# Fitting a nanobody to a KfrB domain

The starting design is a nanobody of 126 residues, and the modelling finds no dependable position for it on its target, a KfrB domain-containing protein from Neisseria gonorrhoeae. All structures and binding effects here are a prediction model's presumably sensible estimates, not measurements.

Target sequence: MEAEKQRVLVLNKQHLFETEKDGKWITQAVKPAPANMKPGIYLLHTAKSPQDSVRYEGQIVFQNDSYVYQKTRQSIVTYPCPLSAPVPSVGEVV

Starting nanobody: QVQLVESGGGLVQAGGSLRLSCAVSGRISSDLVVGWFRQAPGKEREFVAGILWESGYTYVADSAKGRFTISRDNAKNSVYLQMDSLKPEDTALYYCAAIDFSEGQDTTKAEAYDYWGQGTQVTVSS

Backbone model:
Amino acid sequence: MEAEKQRVLVLNKQHLFETEKDGKWITQAVKPAPANMKPGIYLLHTAKSPQDSVRYEGQIVFQNDSYVYQKTRQSIVTYPCPLSAPVPSVGEVV
Amino acid sequence: QVQLVESGGGLVQAGGSLRLSCAVSGRISSDLVVGWFRQAPGKEREFVAGILWESGYTYVADSAKGRFTISRDNAKNSVYLQMDSLKPEDTALYYCAAIDFSEGQDTTKAEAYDYWGQGTQVTVSS
């Protein structure tokens, strides 16, 4: 719970998680990117909570111990990790 | 607007080394990516290595992995490509390129880059 802004960069087949501190982006983690994940910037801090009773479809672009981030057609939604079900993998389309 | 000037090319024997420099001037944003590309005669421009200006994260094409290292010097606003264990197939015109990185752009593709230097020739003899 540090940076006000968070993002994922996908470049050169790598998945970079970055946070902004004091106006500078700092790379916090690097993992291989799933082959089906498009290059670019995914702005996690712009994610919205999903609307009740709406099913969202899209690719999981990030997850941590508490939350999953899913890219839909026009936005990113974030929701708590399921307590009693498997957490989806980054790159999975659900 | 960003301007790029390459230097350091030349003739070198196989197994040798060269260090290319790219002087970066103009407006440097926090999302600037600087990349090295190369083009052999009759071939398309090929990605070699890239660096995120702000964070310093680097990445290198498979063909250059273990042999080429990209770095930067913030005090001199310069990006370097250290090329070791050079092979004749590394012979090409080497370009420094830059882009303000955004969504949907593949920074390993030349067509994503907006700013280009004039190129510096590297020739590796057998």
């Amino acid at each position: 719970m540090e940076a006000e802004k968070q993002r994922v960069l996908v470049l050169n087949k790598q998945h970079l998680f970055e946070t902004e501190k004091d106006g500078k982006w700092i790379t916090q983690a690097v993992k291989p990117a799933p082959a089906n994940m498009k290059p670019g910037i995914y702005l996690l801090h712009t994610a919205k909570s999903p609307q009740d009773s709406v099913r969202y479809e899209g690719q999981i672009v990030f997850q941590n111990d508490s939350y999953v981030y899913q890219k839909t057609r026009q936005s990113i939604v974030t929701y708590p990790c399921p307590l009693s079900a498997p957490v989806p993998s980054v790159g999975e389309v659900v | 607007q960003v301007q790029l000037v390459e230097s350091g090319g030349g003739l070198v024997q196989a197994g040798g080394s060269l260090r290319l420099s790219c002087a970066v001037s103009g407006r440097i944003s926090s999302d600037l990516v600087v990349g090295w590309f190369r083009q052999a005669p009759g071939k398309e421009r090929e990605f070699v290595a890239g660096i995120l200006w702000e964070s310093g994260y680097t990445y290198v094409a498979d063909s250059a992995k273990g042999r080429f290292t990209i770095s930067r010097d913030n005090a001199k606003n310069s990006v370097y490509l250290q090329m070791d264990s050079l092979k004749p197939e590394d012979t090409a015109l080497y370009y420094c390129a830059a882009i303000d990185f955004s969504e949907g752009q593949d920074t390993t593709k030349a067509e994503a880059y907006d700013y280009w230097g004039q190129g510096t020739q590297v020739t590796v003899s057998s």

Numbering runs sequentially along each chain, without an antibody scheme. Replacements are always in the nanobody, within its binding loops CDR1, CDR2 and CDR3. Each variant is built on the running best and compared with it.

## Across the three loops

Problem: Take L to Y at position 52 and E to D at position 54, two CDR2 residues with no known partners. What do a larger side chain and a shorter acid do?

Solution: The variant is inferior by the score. Its placement stays uncertain, so no contact explains why.

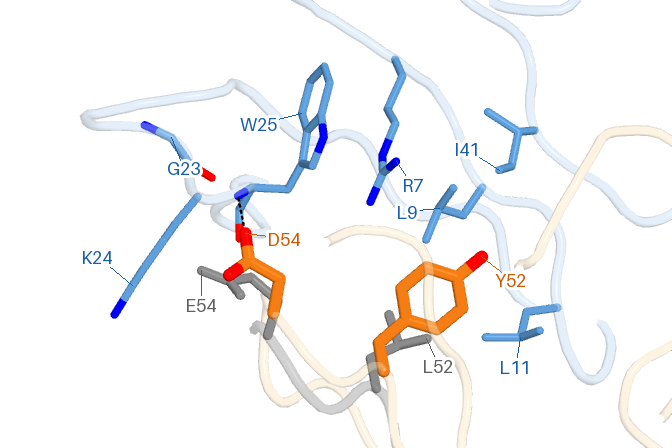
L to Y at position 52 and E to D at position 54 near target R7, L9 and W25, with old side chains gray, new ones orange and target residues blue. Only one of the repeated predictions is pictured each time, with dashes for its possible hydrogen bonds; the text goes by what most predictions agree on, which may be fewer bonds.

Problem: What about adding charges, with Y to R at position 57 in CDR2 and G to E at position 104 in CDR3? Neither old residue has an established contact.

Solution: By the score, this is inferior. An aromatic ring and a flexible glycine go together, and without a reliable pose their effects cannot be traced.

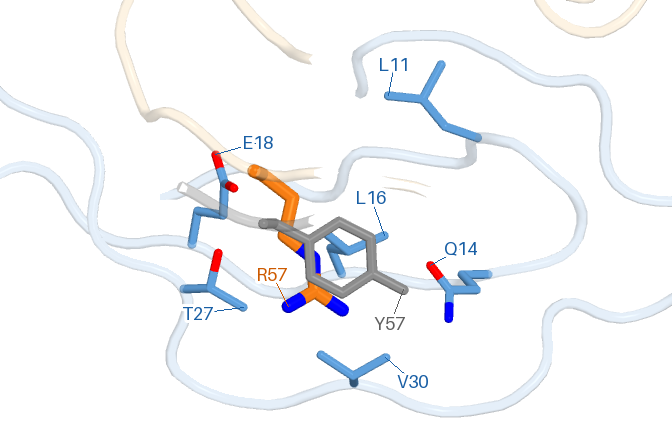
Y to R at position 57, with target L16, E18 and V30.

Problem: Q105 in CDR3 has no known partner either. How does an aromatic ring fare, Q to F at position 105?

Solution: It proves inferior by the score. The nanobody remains unplaced, with no evidence that the ring finds anything to cover.

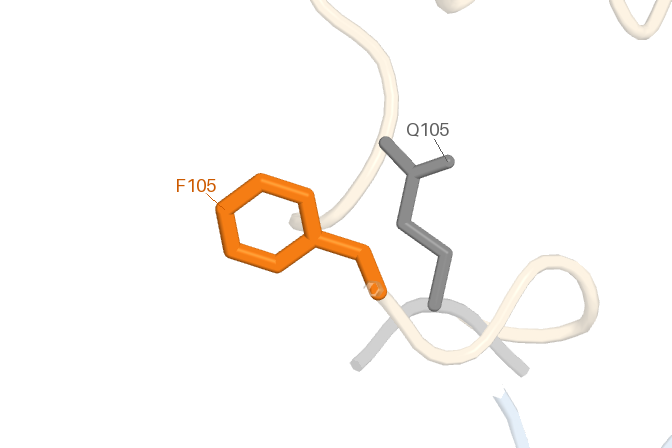
Q to F at position 105, with no target residue near enough to draw.

Problem: Suppose two rings arrive together, L to F at position 52 and D to F at position 106, again where contacts are undefined. What follows?

Solution: The score rates the pair inferior. The extra hydrophobic surface brings no settled pose.

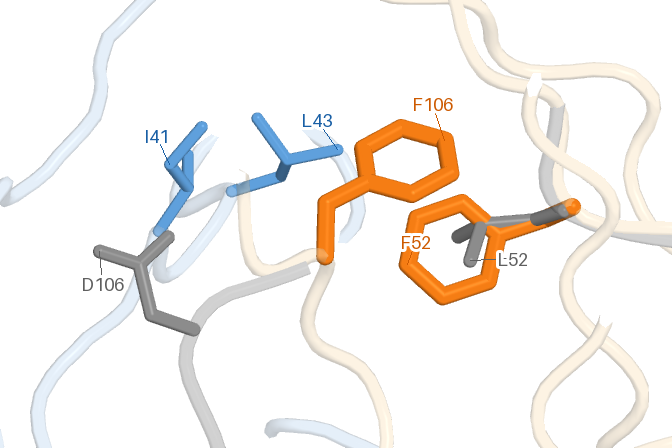
L to F at position 52 and D to F at position 106 near target I41 and L43, with the old binder overlaid on the new pose.

Problem: Consider D to Q at position 31 in CDR1 and T to W at position 107 in CDR3, neither with a known partner. What comes of trading a charge away and adding bulk?

Solution: This variant is inferior by the score. Its docking is too uncertain to suggest a cause.

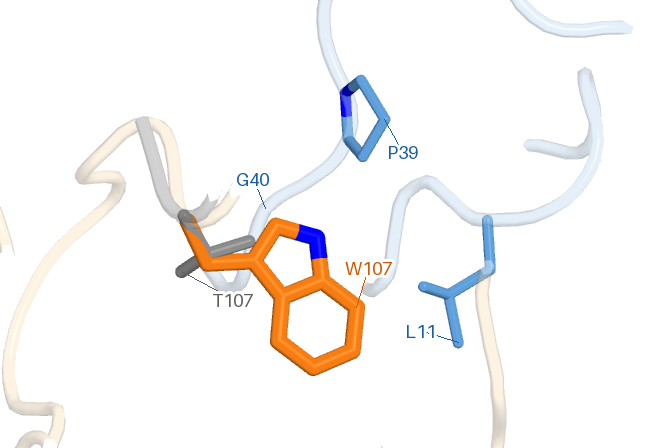
T to W at position 107 near target L11, P39 and G40, with the old binder overlaid on the new pose.

Problem: How does a more hydrophobic CDR2 fare, with L to Y at position 52 and S to L at position 55? The old contacts are still unknown.

Solution: The result is inferior by the score, and no trustworthy interface emerges to explain it.

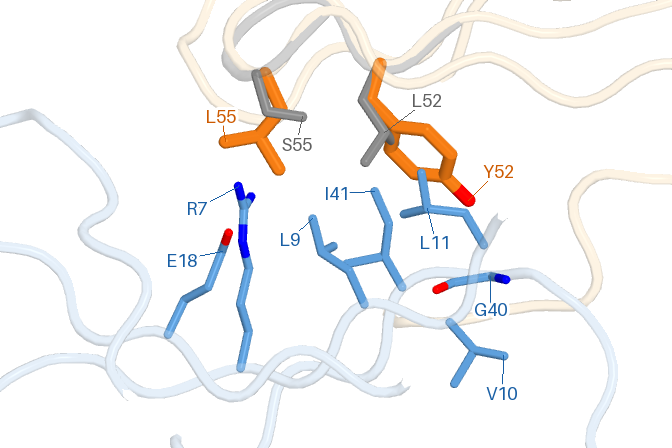
S to L at position 55 and L to Y at position 52 near target L9, L11 and E18, with the old binder overlaid on the new pose.

## The middle of CDR3

Problem: D106 has no defined partner. What happens when its charge is removed, by D to T at position 106?

Solution: Threonine is inferior by the score. The pose stays unresolved, so the starting design remains the running best.

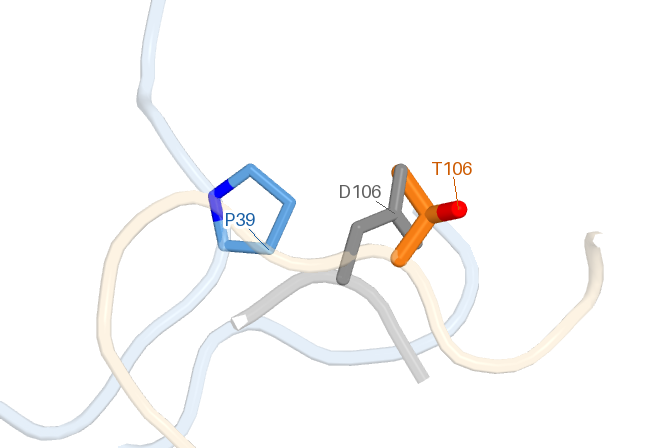
D to T at position 106, with target P39.

Problem: E103 also has no defined partner. What happens with a flexible, nonpolar side chain there, E to M at position 103?

Solution: The variant is superior by the score and becomes the running best. The nanobody now has a credible pose, with M103 lying against target G40 and Y42. A glycine and an aromatic ring offer a largely nonpolar surface, which probably suits methionine better than a charge that would have to shed water.

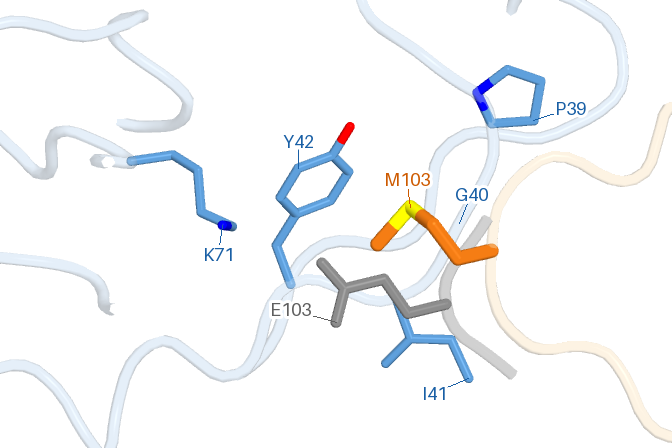
E to M at position 103, with target P39, G40, I41 and Y42.

## CDR2 and the flanks of CDR3

Problem: Nanobody S55 hydrogen-bonds to target E18 and T27, while S102 pairs backbone to backbone with target I41. What do S to R at position 55 and S to N at position 102 do?

Solution: They are far inferior by the score, and the pose becomes unreliable. Arginine could complement target E18 in charge but may be too long for the space. Asparagine might also disturb the backbone pairing.

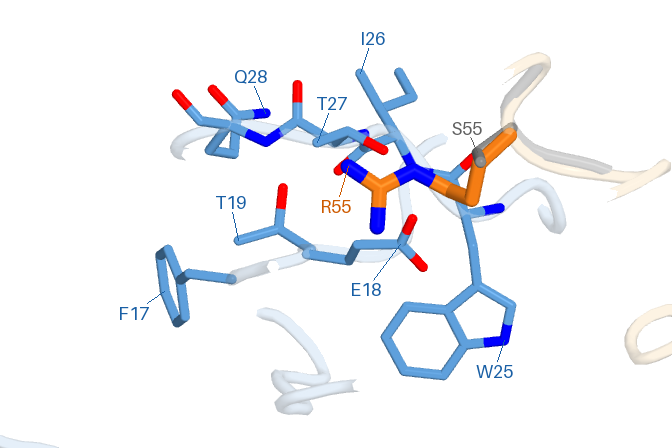
S to R at position 55 near target E18, W25 and T27, with the variant overlaid on the earlier design's pose.

Problem: Y113 in CDR3 makes no lasting contact with the target. Does its hydroxyl matter, as tested by Y to F at position 113?

Solution: The two designs are about level by the score, and the running best stays. F113 has no steady partner either, so the hydroxyl appears dispensable.

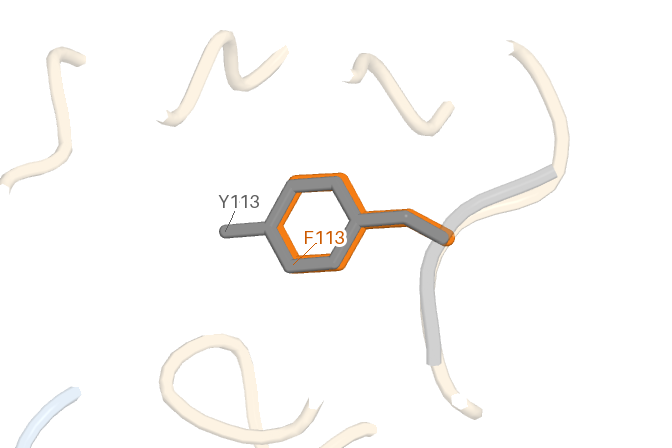
Y to F at position 113, with no target residue near enough to draw.

Problem: Nanobody L52 rests on target L9 and L11, and Y57 on target L16 and V30. How do L to Y at position 52 and Y to F at position 57 fare?

Solution: The score puts this variant far inferior, and it no longer docks convincingly. A ring at position 52 may crowd the target's leucines, which would fit the earlier tyrosine and phenylalanine variants. Position 52 is never changed alone, however, and the lost hydroxyl at 57 could matter too.

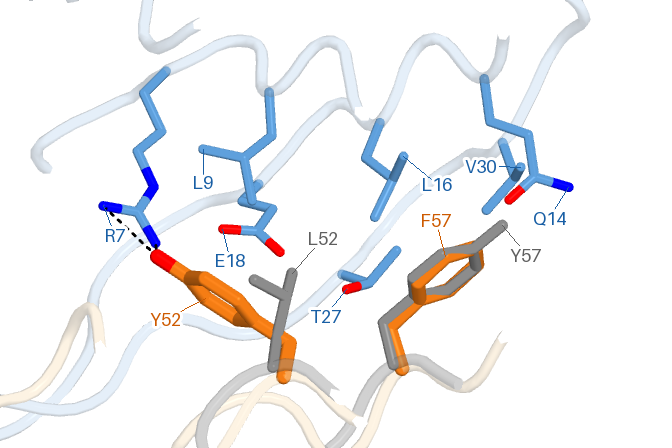
Y to F at position 57 and L to Y at position 52, with target L9, L16, E18 and V30.

Problem: Return to S55 and its hydrogen bonds with target E18 and T27. What does S to D at position 55 do by itself?

Solution: Aspartate is far inferior by the score, leaving no dependable pose. It cannot donate a hydrogen bond as serine does, and it probably repels target E18. A need for a small donor would also fit the leucine and arginine variants.

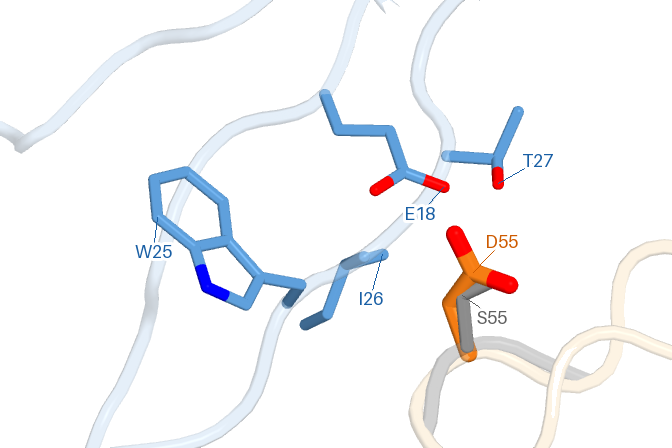
S to D at position 55 near target E18, W25 and T27, with the variant overlaid on the earlier design's pose.

Problem: Neither I99 nor Y113 in CDR3 keeps a steady hold on the target. What comes of I to L at position 99 with Y to F at position 113?

Solution: The pair is superior by the score, and both replacements enter the running best. Neither gains a lasting target contact, so the interface does not explain the result. Since F113 alone changes little, L99 or the combination is the likely source, perhaps by shaping the loop from within.

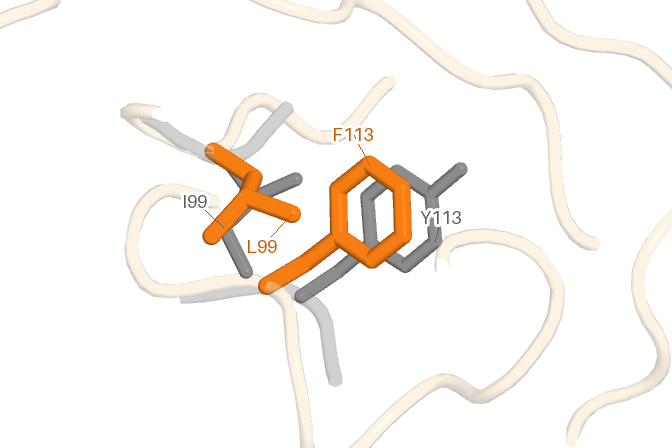
I to L at position 99 and Y to F at position 113, with no target residue near enough to draw.

## The loops facing the target's strands

Problem: Nanobody D31 forms a salt bridge with target R7 and touches target I41. E54 lies against target K24 and W25 and hydrogen-bonds to the W25 backbone. What do D to E at position 31 and E to S at position 54 bring?

Solution: This variant is far superior by the score and takes over as the running best. E31 keeps both partners, while S54 gives up the old contacts and hydrogen-bonds to target R7. The longer acid may reach the arginine more comfortably, and the small serine may let CDR2 settle beside it. The credit cannot be divided between them.

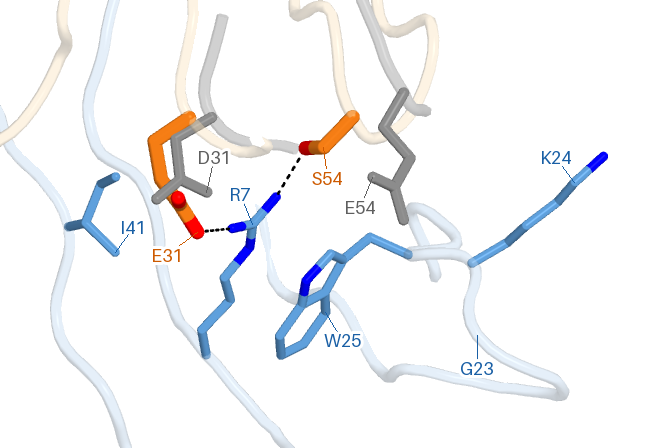
D to E at position 31 and E to S at position 54, with target R7, K24, W25 and I41.

Problem: Nanobody F101 covers target L9, L11, G40 and I41, and G104 makes a backbone-to-backbone hydrogen bond with target P39. What follows from F to W at position 101 and G to I at position 104?

Solution: By the score, the variant is far inferior, though it still docks. W101 keeps its other partners but loses target L11. I104 leans on target K38 and Y42, and the bond to P39 is gone.

The change spreads. S102 loses its backbone bond to target I41, L52 leaves target L9, and M103 leaves target K38, which it touches in the running best. In return, Y57 reaches target L11, D106 meets target P39, and the V60 backbone bonds to target N12. The added bulk seems to shift the interface, and the new contacts apparently do not repay the lost backbone pairing.

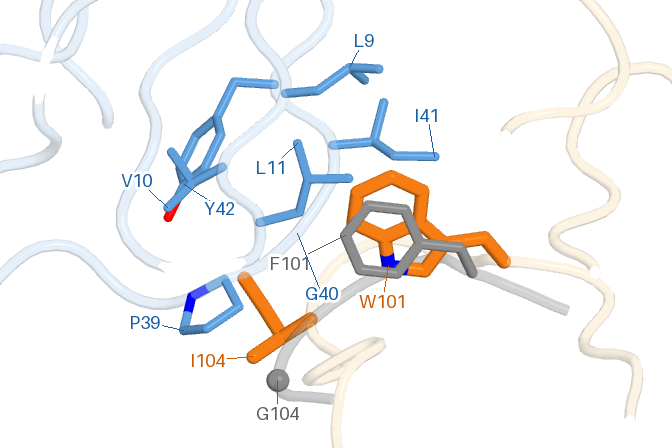
F to W at position 101 and G to I at position 104, with target L9, L11, P39, I41 and Y42.

Problem: With the same hydrophobic patch under F101 and the same backbone bond from G104, what about F to L at position 101 and G to L at position 104?

Solution: Two leucines are far inferior by the score, and the placement becomes uncertain. Leucine may underfill the space at 101. Alternatively, the loop may need glycine's backbone freedom at 104, which would fit every variant tried there, though none isolates it.

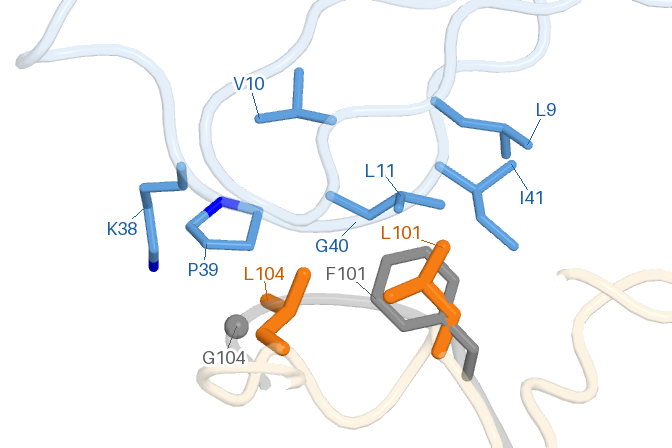
F to L at position 101 and G to L at position 104, with target L9, L11, P39, G40 and I41.

Problem: Nanobody Y57 sits against target L16 and V30. How does Y to D at position 57 fare?

Solution: This single replacement is far inferior by the score, with no credible pose. A short, charged side chain presumably cannot cover those nonpolar residues as the ring does.

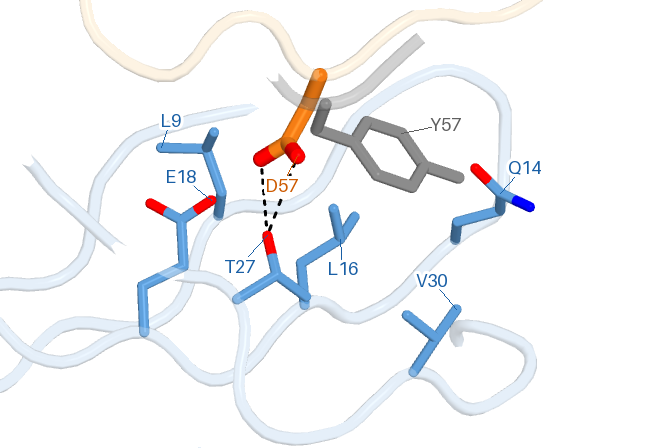
Y to D at position 57, with target L16, E18 and V30.

Problem: Nanobody E31 and S54 both engage target R7, and E31 also touches target I41. What do E to K at position 31 and S to W at position 54 do?

Solution: The score finds them far inferior, and the docking loses definition. Lysine would put a positive charge beside the arginine, and tryptophan may not fit where serine does. Either could be enough.

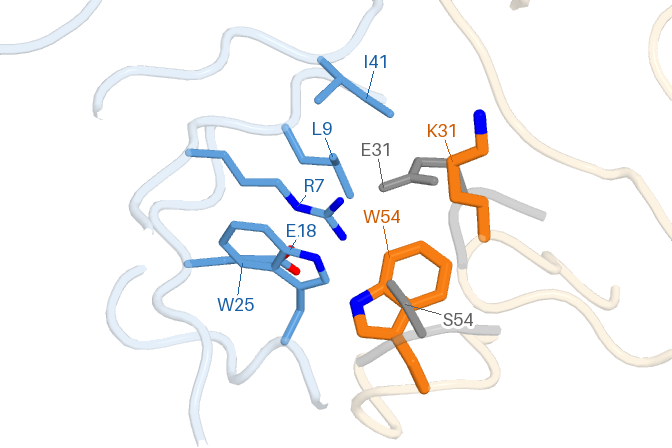
S to W at position 54 and E to K at position 31, with target R7, W25 and I41.

Problem: Given E31's salt bridge to target R7 and Y57's contact with target L16 and V30, what comes of E to Y at position 31 and Y to L at position 57?

Solution: The variant is far inferior by the score and cannot be placed reliably. Tyrosine cannot form the salt bridge, and leucine may cover less surface than the ring. Their separate costs are unknown.

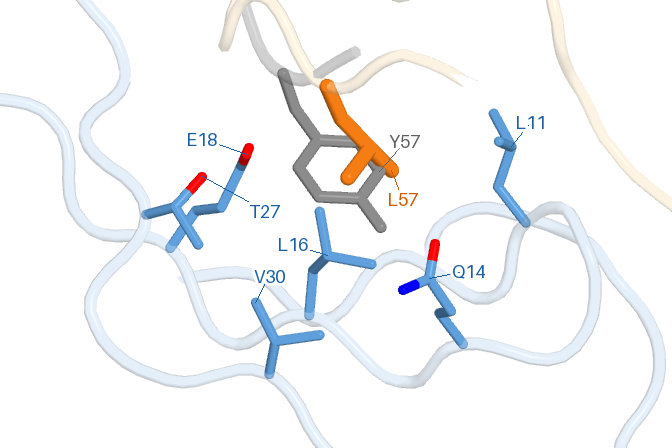
Y to L at position 57, with target L11, L16 and V30.

## What the target wants from a binder

The best design overall carries D to E at position 31, E to S at position 54, I to L at position 99, E to M at position 103 and Y to F at position 113. It is far superior to the start by the score, and its predicted interface is well defined.

Final nanobody: QVQLVESGGGLVQAGGSLRLSCAVSGRISSELVVGWFRQAPGKEREFVAGILWSSGYTYVADSAKGRFTISRDNAKNSVYLQMDSLKPEDTALYYCAALDFSMGQDTTKAEAFDYWGQGTQVTVSS

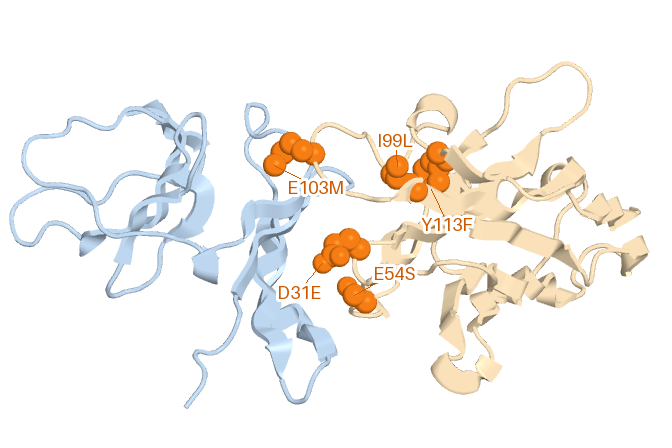
The whole final complex, with the target pale blue, the nanobody pale orange and the side chains that differ from the start as orange spheres.

The predictions favor a closely fitted hydrophobic center. Nanobody L52 and F101 share target L9 and L11, with F101 extending over target G40 and I41. Y57 covers target L16 and V30, while Y59, T107 and T108 add untested or little-tested contacts around target L11 and N12.

In CDR3, they favor a flexible, nonpolar M103 against target K38, G40 and Y42. On either side, S102 and G104 make backbone hydrogen bonds to target I41 and P39, a pairing that appears worth preserving.

At the polar edge, they favor an acid at position 31 and a small hydroxyl at 54, both facing target R7. S55 supplies a small hydrogen-bond donor to target E18 and rests against target W25.

The clearest things to avoid, each tested alone, are aspartate at 55 or 57 and glutamate in place of methionine at 103. Paired replacements also argue, less directly, against rings at 52, bulk at 54 or 55, losing the acid at 31, and changing F101 or G104. Predicted binding here seems to depend on side chains that fit their patch more than on added size.